Side-chain substitutions in a nanobody directed at a Paenibacillus transglycosylase

The target was a transglycosylase from Paenibacillus, or possibly one domain of that protein. The site addressed by the binder combined a helical surface, rich in polar and charged side chains, with neighboring strands and loops that carried several aromatic and aliphatic ones.

Target sequence: MSNPQTTTCDAGCNQQFTVDQFTTERIGNGVDKIYFACTHCNHKYAAFYSDIGVRRLQAKIRRVQQKFANPHADHAKAARQETEIQQQIKERMDALRLKVEGEGGLNG

The binder was a nanobody (VHH) with this starting sequence: EVQLVESGGGLVQAGGSLRLSCAASGFTVSAYDMGWYRQAPGKQRVVVASISSGGSTNYPDSVKGRFTISRDNAKNTVYLQMNSLKPEDTAVYYCAKIGWGFYGLPSHWGQGTQVTVSS

Backbone model:
């Protein structure tokens, strides 16, 4: 994160606080919960959930993004690849969040 | 490497207009949510416009109807059209890339462009 961000603790104490670090918690079945907490009341906010599939996709998209620094690479193809991989990451993270926080959250 | 470069700021009289540009490199803007934020001296940085990867826009009430976010995917550039400017709009304006999986928080910022609205 290139600079700290301020947000409101709207699910807790309603005070503004700075988000400056994330904590990783292993919650079972190969899933990591990445969260931050209000500096005033410690209310936790899940930023995202990750697993080996998300991490592999994140590595793949980073490799595609490196092509934009290369003037000889096919930037139009790289942009299409980036869009496809970003959508896959979004879909997988959304599915993990739904499973953990939604109907599947009770099973852990 | 992700870079965001804002331009188009300046001094303008109240009631005037400015168009800000955010030239992005190192990523494709249409693949991500993008936003414009502003920070007045001594105040926190706050969102004034956002555009989702799907093209949906959102604005706080303080600027709704006056500010419009848009993007030009061929130029990999995001814009903020600011109309009916008021002295309270005076701030440094930042373009932001919002990575999915950051609880809607920006992952990268530009260096900002100063907007000053004289009364």
């Amino acid at each position: 994160m290139s600079n700290p961000q301020t947000t409101t603790c709207d699910a807790g104490c309603n005070q503004q606080f700075t988000v400056d670090q994330f904590t990783t918690e292993r919650i079972g079945n190969g899933v990591d919960k990445i969260y931050f907490a209000c500096t005033h009341c410690n209310h936790k906010y899940a930023a995202f959930y990750s697993d080996i599939g998300v991490r592999r996709l994140q590595a793949k998209i980073r490799r595609v993004q490196q092509k934009f620094a290369n003037p000889h690479a096919d930037h139009a193809k790289a942009a299409r690849q980036e869009t496809e991989i970003q959508q896959q990451i979004k879909e997988r993270m959304d599915a993990l969040r739904l499973k953990v926080e939604g109907e599947g959250g009770l099973n852990g | 490497e992700v870079q965001l470069v804002e331009s188009g700021g300046g001094l303008v009289q109240a009631g005037g207009s400015l168009r800000l540009s955010c030239a992005a490199s190192g990523f494709t803007v249409s693949a991500y949510d993008m936003g414009w934020y502003r920070q007045a001296p001594g105040k926190q940085r706050v969102v004034v416009a956002s555009i989702s990867s799907g093209g949906s826009t959102n604005y706080p009430d303080s600027v709704k109807g006056r500010f419009t976010i848009s993007r030009d995917n061929a130029k990999n550039t995001v814009y903020l059209q600011m109309n009916s400017l008021k002295p309270e709009d005076t701030a440094v304006y930042y373009c932001a890339k919002i990575g999915w999986g950051f609880y809607g928080l920006p992952s990268h910022w530009g260096q900002g462009t100063q907007v000053t609205v004289s009364s």

All structures and binding effects described here were computed, and none was measured. Residues are numbered sequentially along each chain, without an antibody numbering scheme.

In the starting model, the binder's CDR1 loop lay against the helical surface, where its T28, A31 and Y32 met target residues Q65, A79, E82, T83 and Q86. CDR3 spanned the site, placing its W100 on target M93, Y103 on target F36 and Y45, and L105 on target V19 and F36. Binder P106 and the framework residues Q44 and W109 rested near the target's N terminus. Each trial was made from, and compared with, the best design so far, called the baseline.

Trial 1 made the substitution T28->Y in CDR1. In terms of predicted binding, it was a step backward from the baseline. The threonine had rested against target A79 and hydrogen bonded to target E82 through both its backbone and its side chain. The variant could not be placed reliably on the target, but a tyrosine holds its hydroxyl much farther from the backbone and probably could not reproduce that compact arrangement. T28 was kept.

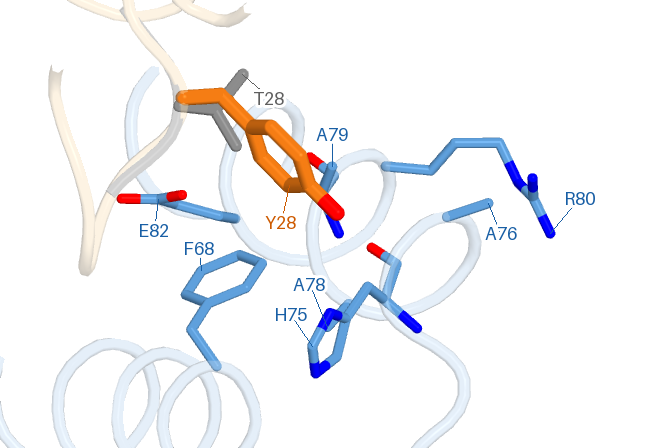
T28->Y is laid onto the baseline pose, with the old side chain in gray, the new one in orange and target residues, including A79 and E82, in blue. Each close-up shows one of several predicted models, with close polar atoms joined by dashes; some don't hold up in repeat predictions, and the text doesn't count them.

Trial 2 concerned W100->Y in CDR3. Relative to the baseline, the predicted affinity was raised. Tryptophan had packed against target M93. Tyrosine preserved that contact, also lay against target K90 and D94, and formed a hydrogen bond to D94. A smaller ring with a polar tip plausibly suited a stretch of helix where a methionine sat among charged residues. Y100 was carried forward.

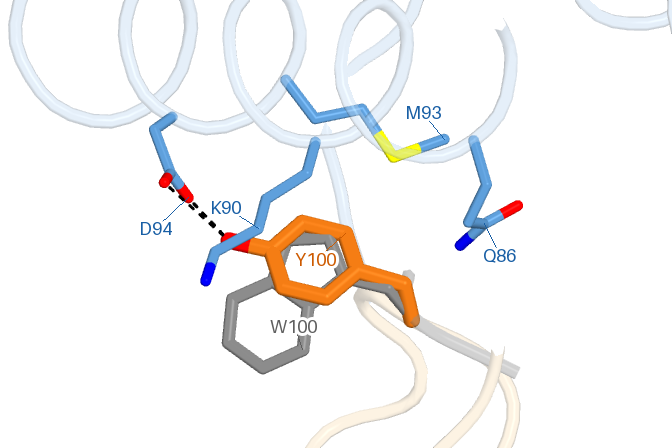
W100->Y is shown with target Q86, K90, M93 and D94.

Trial 3 combined G26->S in CDR1 with L105->T in CDR3. Judged against the baseline, the variant's modelled hold on the target was far looser. G26 had only grazed target Q65 and F68, whereas L105 had sat against the nonpolar target residues V19 and F36. No dependable structure emerged. A shorter, more polar threonine may have covered that patch poorly, but replacing glycine can also strain a loop, and the two effects could not be separated. Neither substitution was kept.

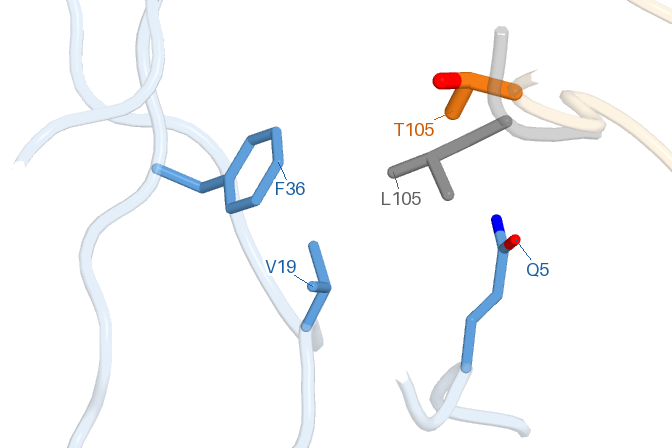
L105->T is overlaid on the baseline pose beside target Q5, V19 and F36.

Trial 4 examined binding for the CDR3 variant Y103->E, and the computed result was a large loss relative to the baseline. The tyrosine had nestled against F36 and Y45, aromatic residues on the target's strands. The position of the glutamate variant was uncertain. The likely cost was the removal of a broad ring, together with the introduction of a charge that would be expensive to shield from water. Y103 stayed.

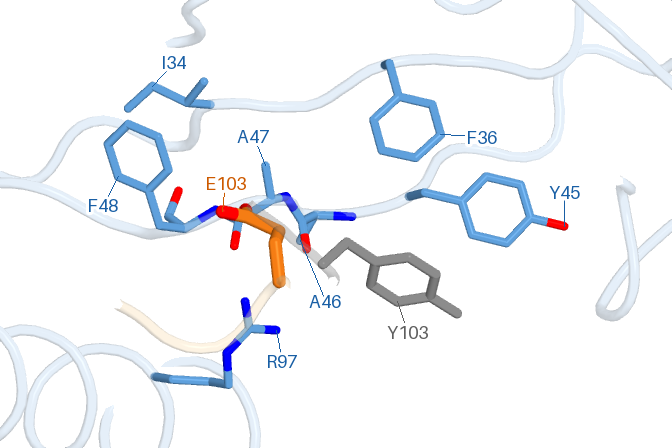
Y103->E is overlaid on the baseline pose among target residues including F36, Y45, F48 and R97.

In trial 5, predicted affinity following F27->I in CDR1 turned out much lower. The phenylalanine had made only glancing contact with target Q65, F68 and E82, and the variant had no well-defined binding geometry. Such light contacts did not explain so large a loss. One possibility was that the ring supported the shape of CDR1 in a way that a branched aliphatic side chain could not. The baseline was unchanged.

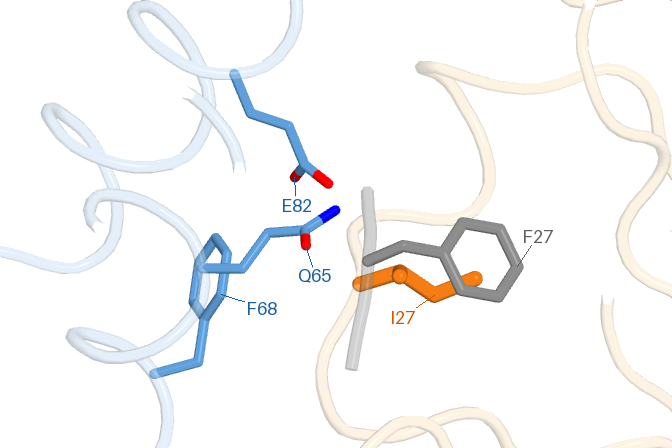
F27->I is shown with target Q65, F68 and E82.

Trial 6 introduced Y103->P, which in terms of predicted binding was a long step backward from the baseline. The variant could not be docked with confidence. Proline offered little to replace the tyrosine's contact with target F36 and Y45. It also restricts the backbone and lacks an amide hydrogen, so it may have distorted CDR3 as well. It was discarded.

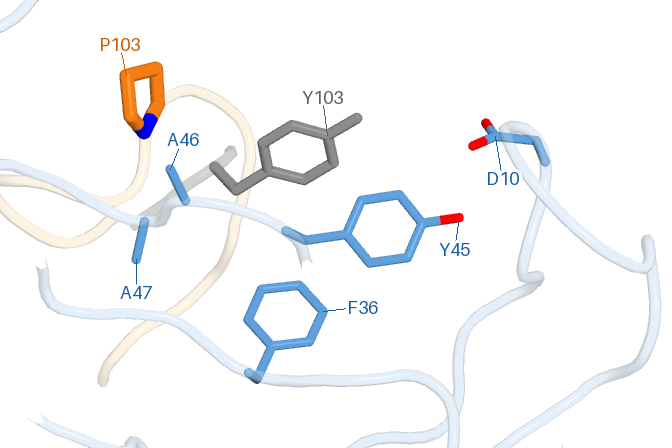
Y103->P is set on the baseline pose near target F36, Y45, A46 and A47.

Trial 7 paired Y103->W with L105->I. Relative to the baseline, the expected affinity was sharply lowered. The original residues had both leaned on target F36, with Y103 also reaching target Y45 and L105 reaching target V19, and the new contacts could not be established. Since each substitution preserved its chemical class, the result suggested that shape mattered here along with hydrophobicity. Either the bulkier indole or the earlier branch of isoleucine could have been responsible, and both were dropped.

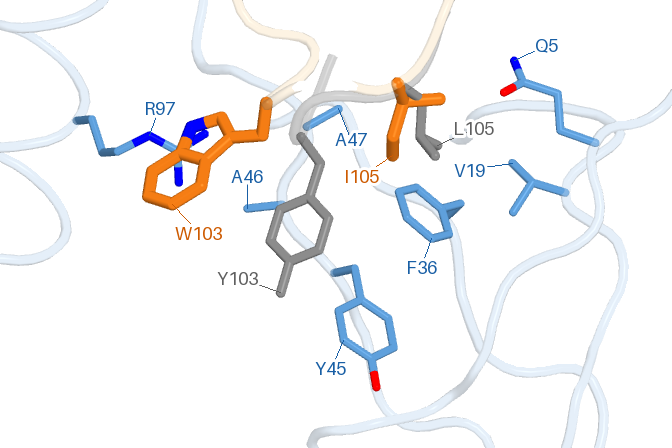
Y103->W and L105->I are set on the baseline pose with target residues including V19, F36 and Y45.

Trial 8 tested L105->D alone. Judged against the baseline, this variant's predicted hold on the target was much looser. Leucine had supplied a hydrocarbon surface to target V19 and F36, neither of which has a side chain able to partner a carboxylate. No reliable complex was obtained, but a preference for a nonpolar residue here would account for the loss and agree with the threonine-containing variant of trial 3. L105 was retained.

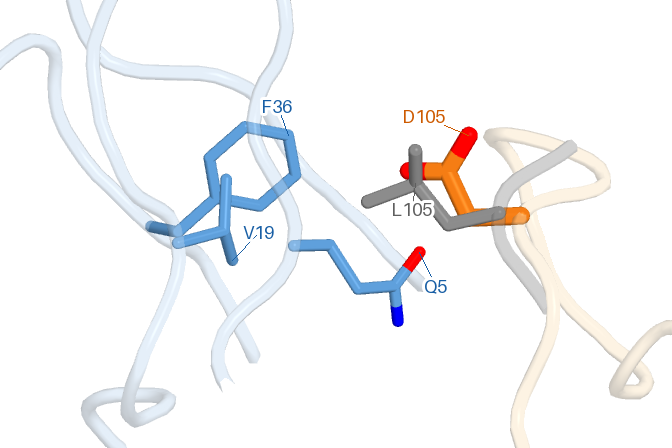
L105->D is laid onto the baseline pose beside target Q5, V19 and F36.

Trial 9 examined a variant carrying F27->W in CDR1 and F102->Y in CDR3, and the result was a gain in predicted binding over the baseline. W27 brushed target Q65, F68 and E82 as the phenylalanine had, and Y102 packed against target F22 and F48 just as F102 had. The contacts therefore did not explain the gain, nor could it be assigned to either substitution. Position 27 evidently accepted a larger aromatic ring, which fitted the idea that the isoleucine of trial 5 had suffered for lack of one. Both substitutions entered the baseline.

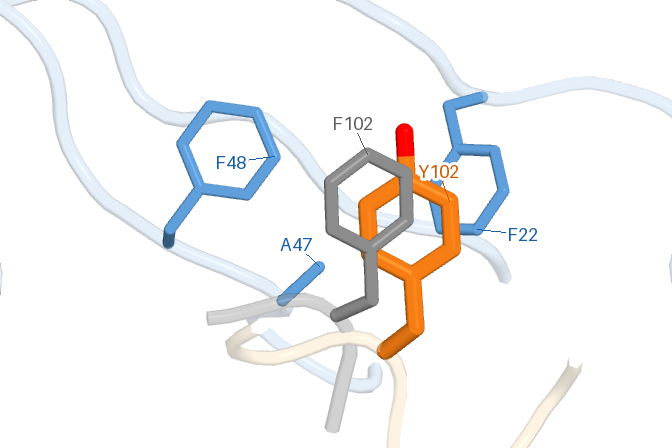
F102->Y is shown with target F22, A47 and F48.

In trial 10, computed affinity following Y103->T turned out far lower. In the updated baseline, Y103 lay across target A46 and A47 as well as F36 and Y45. The variant gave no trustworthy pose. Threonine retained a hydroxyl but was presumably too short to cover this stretch of strand surface, so the tyrosine remained.

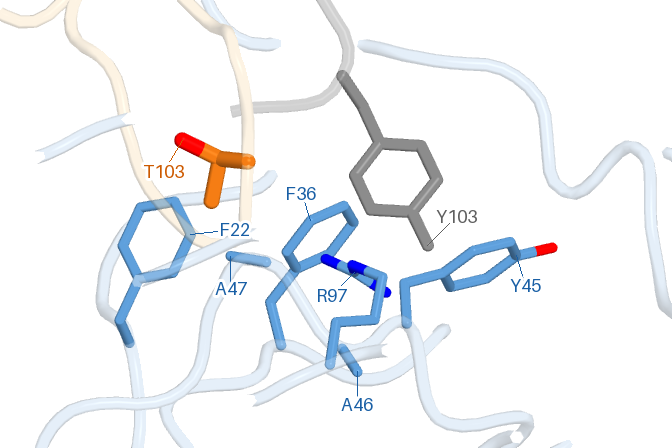
Y103->T is overlaid on the baseline pose with target residues including F36, Y45, A46 and A47.

Trial 11 repeated Y103->E, now in the presence of W27 and Y102. In terms of modelled binding, it was again a large step backward from the baseline. The ring that had covered target F36, Y45, A46 and A47 was gone, and no settled arrangement took its place. Target R97 was nearby, but any attraction it offered a glutamate was apparently insufficient in either background. The substitution was not adopted.

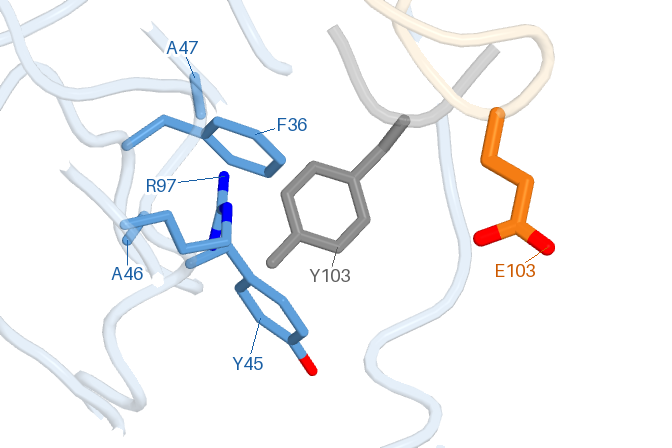
Y103->E is laid onto the baseline pose near target F36, Y45, A46, A47 and R97.

Trial 12 turned to Y32->L in CDR1. Relative to the baseline, the predicted affinity was greatly lowered. Y32 had done two jobs on the target's helices, hydrogen bonding to Q65 and E82 while packing against E82 and Q86. The leucine variant could not be positioned with any certainty. Its side chain could form no hydrogen bonds and was probably a poor match for such polar surroundings. Y32 was kept.

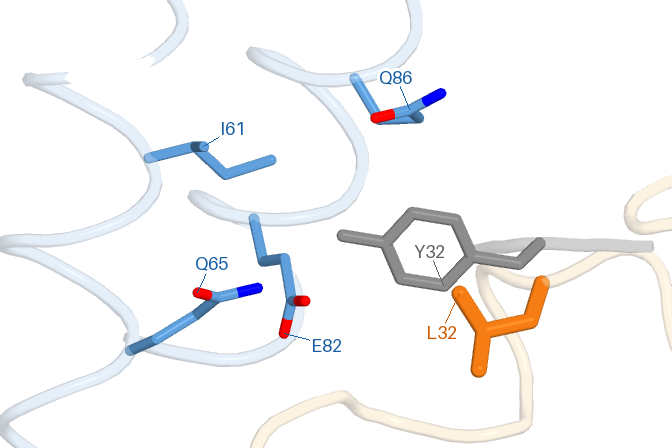
Y32->L is set on the baseline pose among target I61, Q65, E82 and Q86.

Trial 13 made T28->L. Judged against the baseline, the variant's computed hold on the target was far looser. Leucine still touched target A79 and kept the backbone hydrogen bond to target E82, but the side-chain hydrogen bond to E82 disappeared. Binder A31 also lost its contact with target T83. Taken with trial 1, this suggested that a small side chain with a hydroxyl close to the backbone helped seat CDR1 against the helix. Threonine stayed in place.

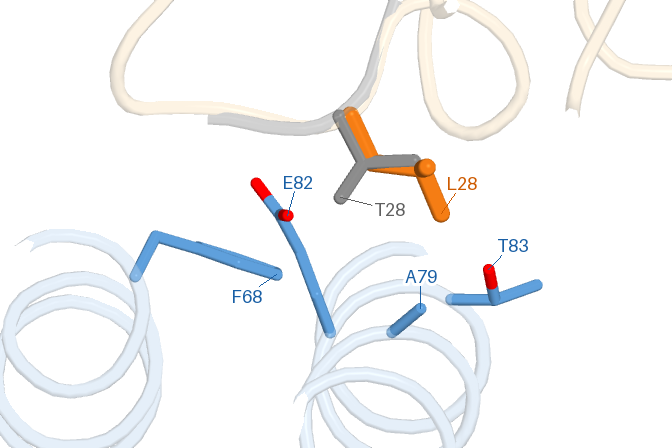
T28->L is shown with target F68, A79, E82 and T83.

Trial 14 examined binding for Y103->R, and the prediction was a heavy loss relative to the baseline. No convincing pose was found. Arginine can stack on aromatic rings, but its flexible, charged side chain seemingly could not stand in for tyrosine on target F36, Y45, A46 and A47. Repulsion from target R97 may have contributed, although the losses with both signs of charge pointed more simply to the missing ring. The baseline stood.

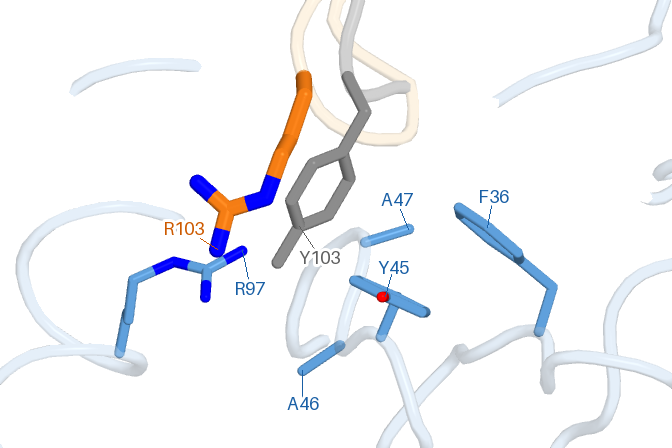
Y103->R is overlaid on the baseline pose near target F36, Y45, A46, A47 and R97.

In trial 15, predicted affinity following S107->D in CDR3 turned out higher. Neither serine nor aspartate made a persistent contact with the target, and the differences appeared elsewhere in the loop. Binder Y102 gained packing and a backbone-to-backbone hydrogen bond with target A47, along with a hydrogen bond to the backbone of target Y49. Meanwhile, binder Y100 gave up its contacts with target K90 and D94, including the hydrogen bond seen in trial 2. The aspartate may thus have acted indirectly, favoring a loop conformation that fitted the target's strands more closely. D107 was carried forward.

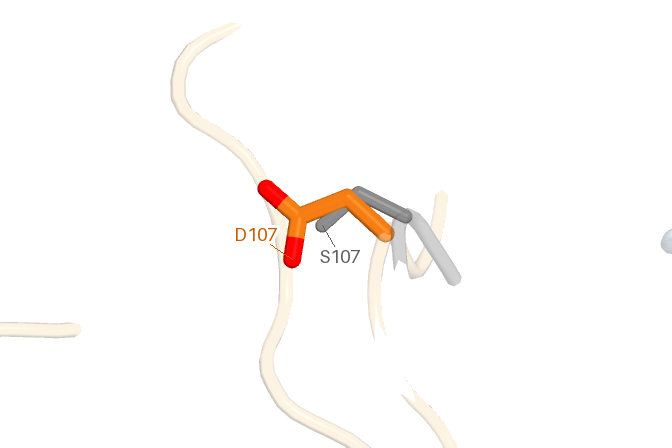
S107->D is shown on the binder, with no target residue close enough to be drawn.

Trial 16 joined D33->Q in CDR1 to Y103->I in CDR3. In terms of expected binding, the pair was a major step backward from the baseline. D33 had formed a salt bridge with target K90, and Y103 had rested on target F36, Y45 and A46. The variant's placement was unresolved. Neutral glutamine could not preserve the charge pairing, and isoleucine lacked a flat ring. Because other replacements of Y103 had been very costly alone, this trial did not establish the worth of the salt bridge. Neither substitution was kept.

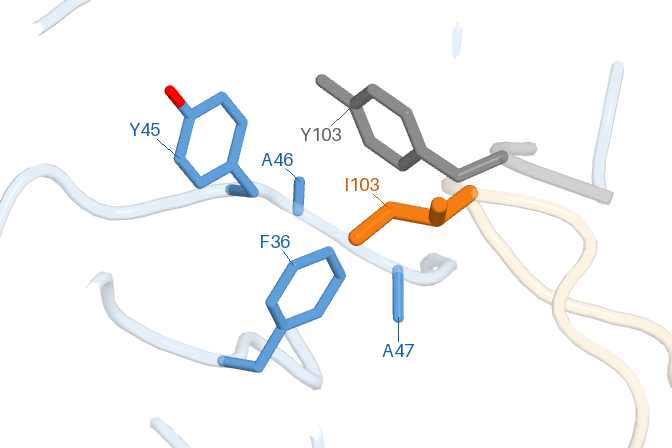
Y103->I is laid onto the baseline pose beside target F36, Y45, A46 and A47.

Trial 17 considered Y32->D. Relative to the baseline, the modelled affinity was steeply lowered. Although no firm structure was available, aspartate was probably too short to reproduce the tyrosine's contacts with target Q65, E82 and Q86, and it would have brought a negative charge toward E82. Together with the leucine result, this suggested that the position needed both the reach of the ring and its hydroxyl. Y32 remained.

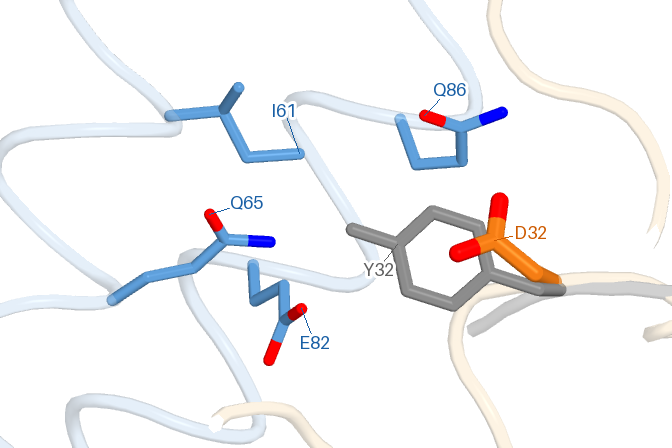
Y32->D is overlaid on the baseline pose among target I61, Q65, E82 and Q86.

Trial 18 combined T28->H with Y100->V. Judged against the baseline, the variant's predicted hold on the target was looser. Histidine kept the contact with target A79 and the backbone hydrogen bond to target E82, but lacked threonine's side-chain bond. Valine lay against target Q86 and K90, whereas tyrosine had lain against I89 and M93.

The rest of CDR3 adjusted too. Binder G101 gained a backbone-to-backbone hydrogen bond with target F48, and binder Y102 and L105 picked up contacts with target F22 and V19, respectively. However, Y102 lost the interactions with target A47 and Y49 that had appeared in trial 15. The new contacts apparently did not repay the losses, though the share due to each substitution was unknown. Both were set aside.

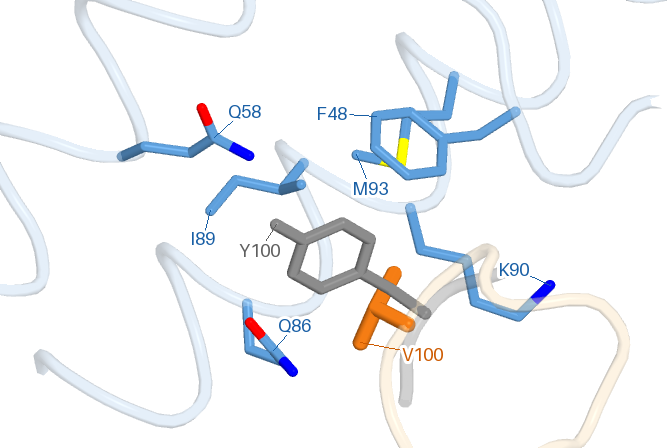
Y100->V is shown with target residues including Q86, I89, K90 and M93.

In trial 19, computed affinity following T28->I and Y100->R together turned out much lower. The complex could not be modelled with confidence. Isoleucine is branched like threonine but lacks the hydroxyl that had bonded to target E82. Arginine replaced a ring resting on target I89 and M93 with a positive charge near target K90. Either change could have contributed, and neither was adopted.

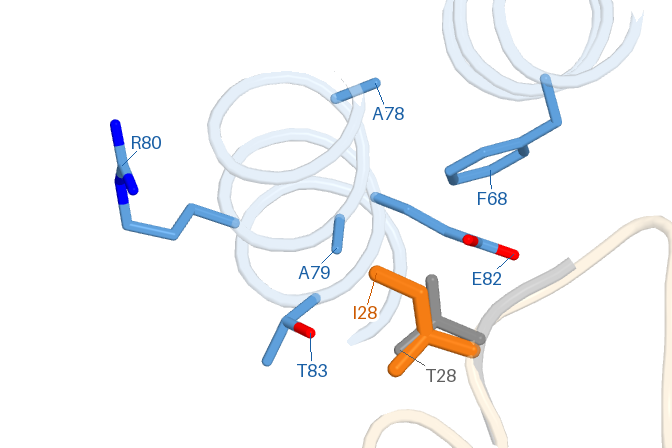
T28->I is set on the baseline pose with target residues including A79, E82 and T83.

The best design overall was the baseline established in trial 15, which carried F27->W, W100->Y, F102->Y and S107->D. It was predicted to bind far better than the starting design, and its interface was modelled with moderate confidence.

Final sequence: EVQLVESGGGLVQAGGSLRLSCAASGWTVSAYDMGWYRQAPGKQRVVVASISSGGSTNYPDSVKGRFTISRDNAKNTVYLQMNSLKPEDTAVYYCAKIGYGYYGLPDHWGQGTQVTVSS

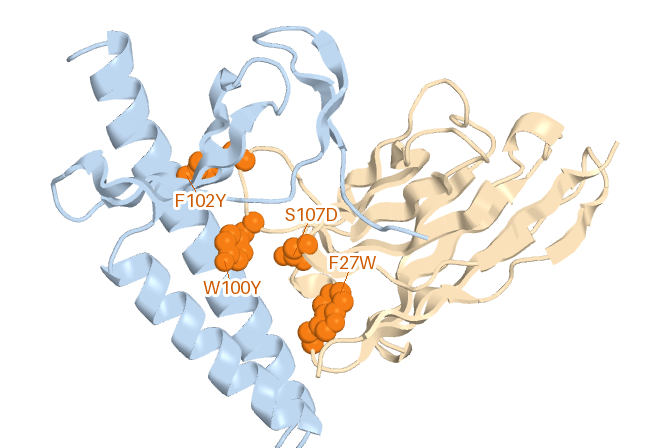
The whole final complex is shown with the target in pale blue, the binder in pale orange and the side chains that differ from the start as orange spheres.

On the target's helices, the predictions favored a binder with well-placed polar groups. A small hydroxyl-bearing residue at binder position 28 and a tyrosine at 32 both engaged target E82, with the tyrosine also bonding to target Q65. Binder D33 paired with target K90, although its contribution was never isolated. Tyrosine was preferred to tryptophan at binder position 100, where it finally rested on target I89 and M93. An aromatic residue at 27 and aspartate at 107 were also favored in the binder, perhaps through their effects on loop shape.

On the strands and loops, the predictions favored closely fitting aromatic and nonpolar side chains. Binder Y103 and L105 shared target F36, while binder Y102, introduced only together with W27, bridged target A47, F48 and Y49 and the helical residues M93 and R97. Binder Q44, R45, P106 and W109 met the target's N-terminal segment but were not varied. The binder changes to avoid, by these predictions, were larger side chains at 28, removal of the ring at 27 or 32, an acidic residue at 105, and charged, small or proline replacements at 103, where even a conservative exchange made jointly with one at 105 was strongly disfavored.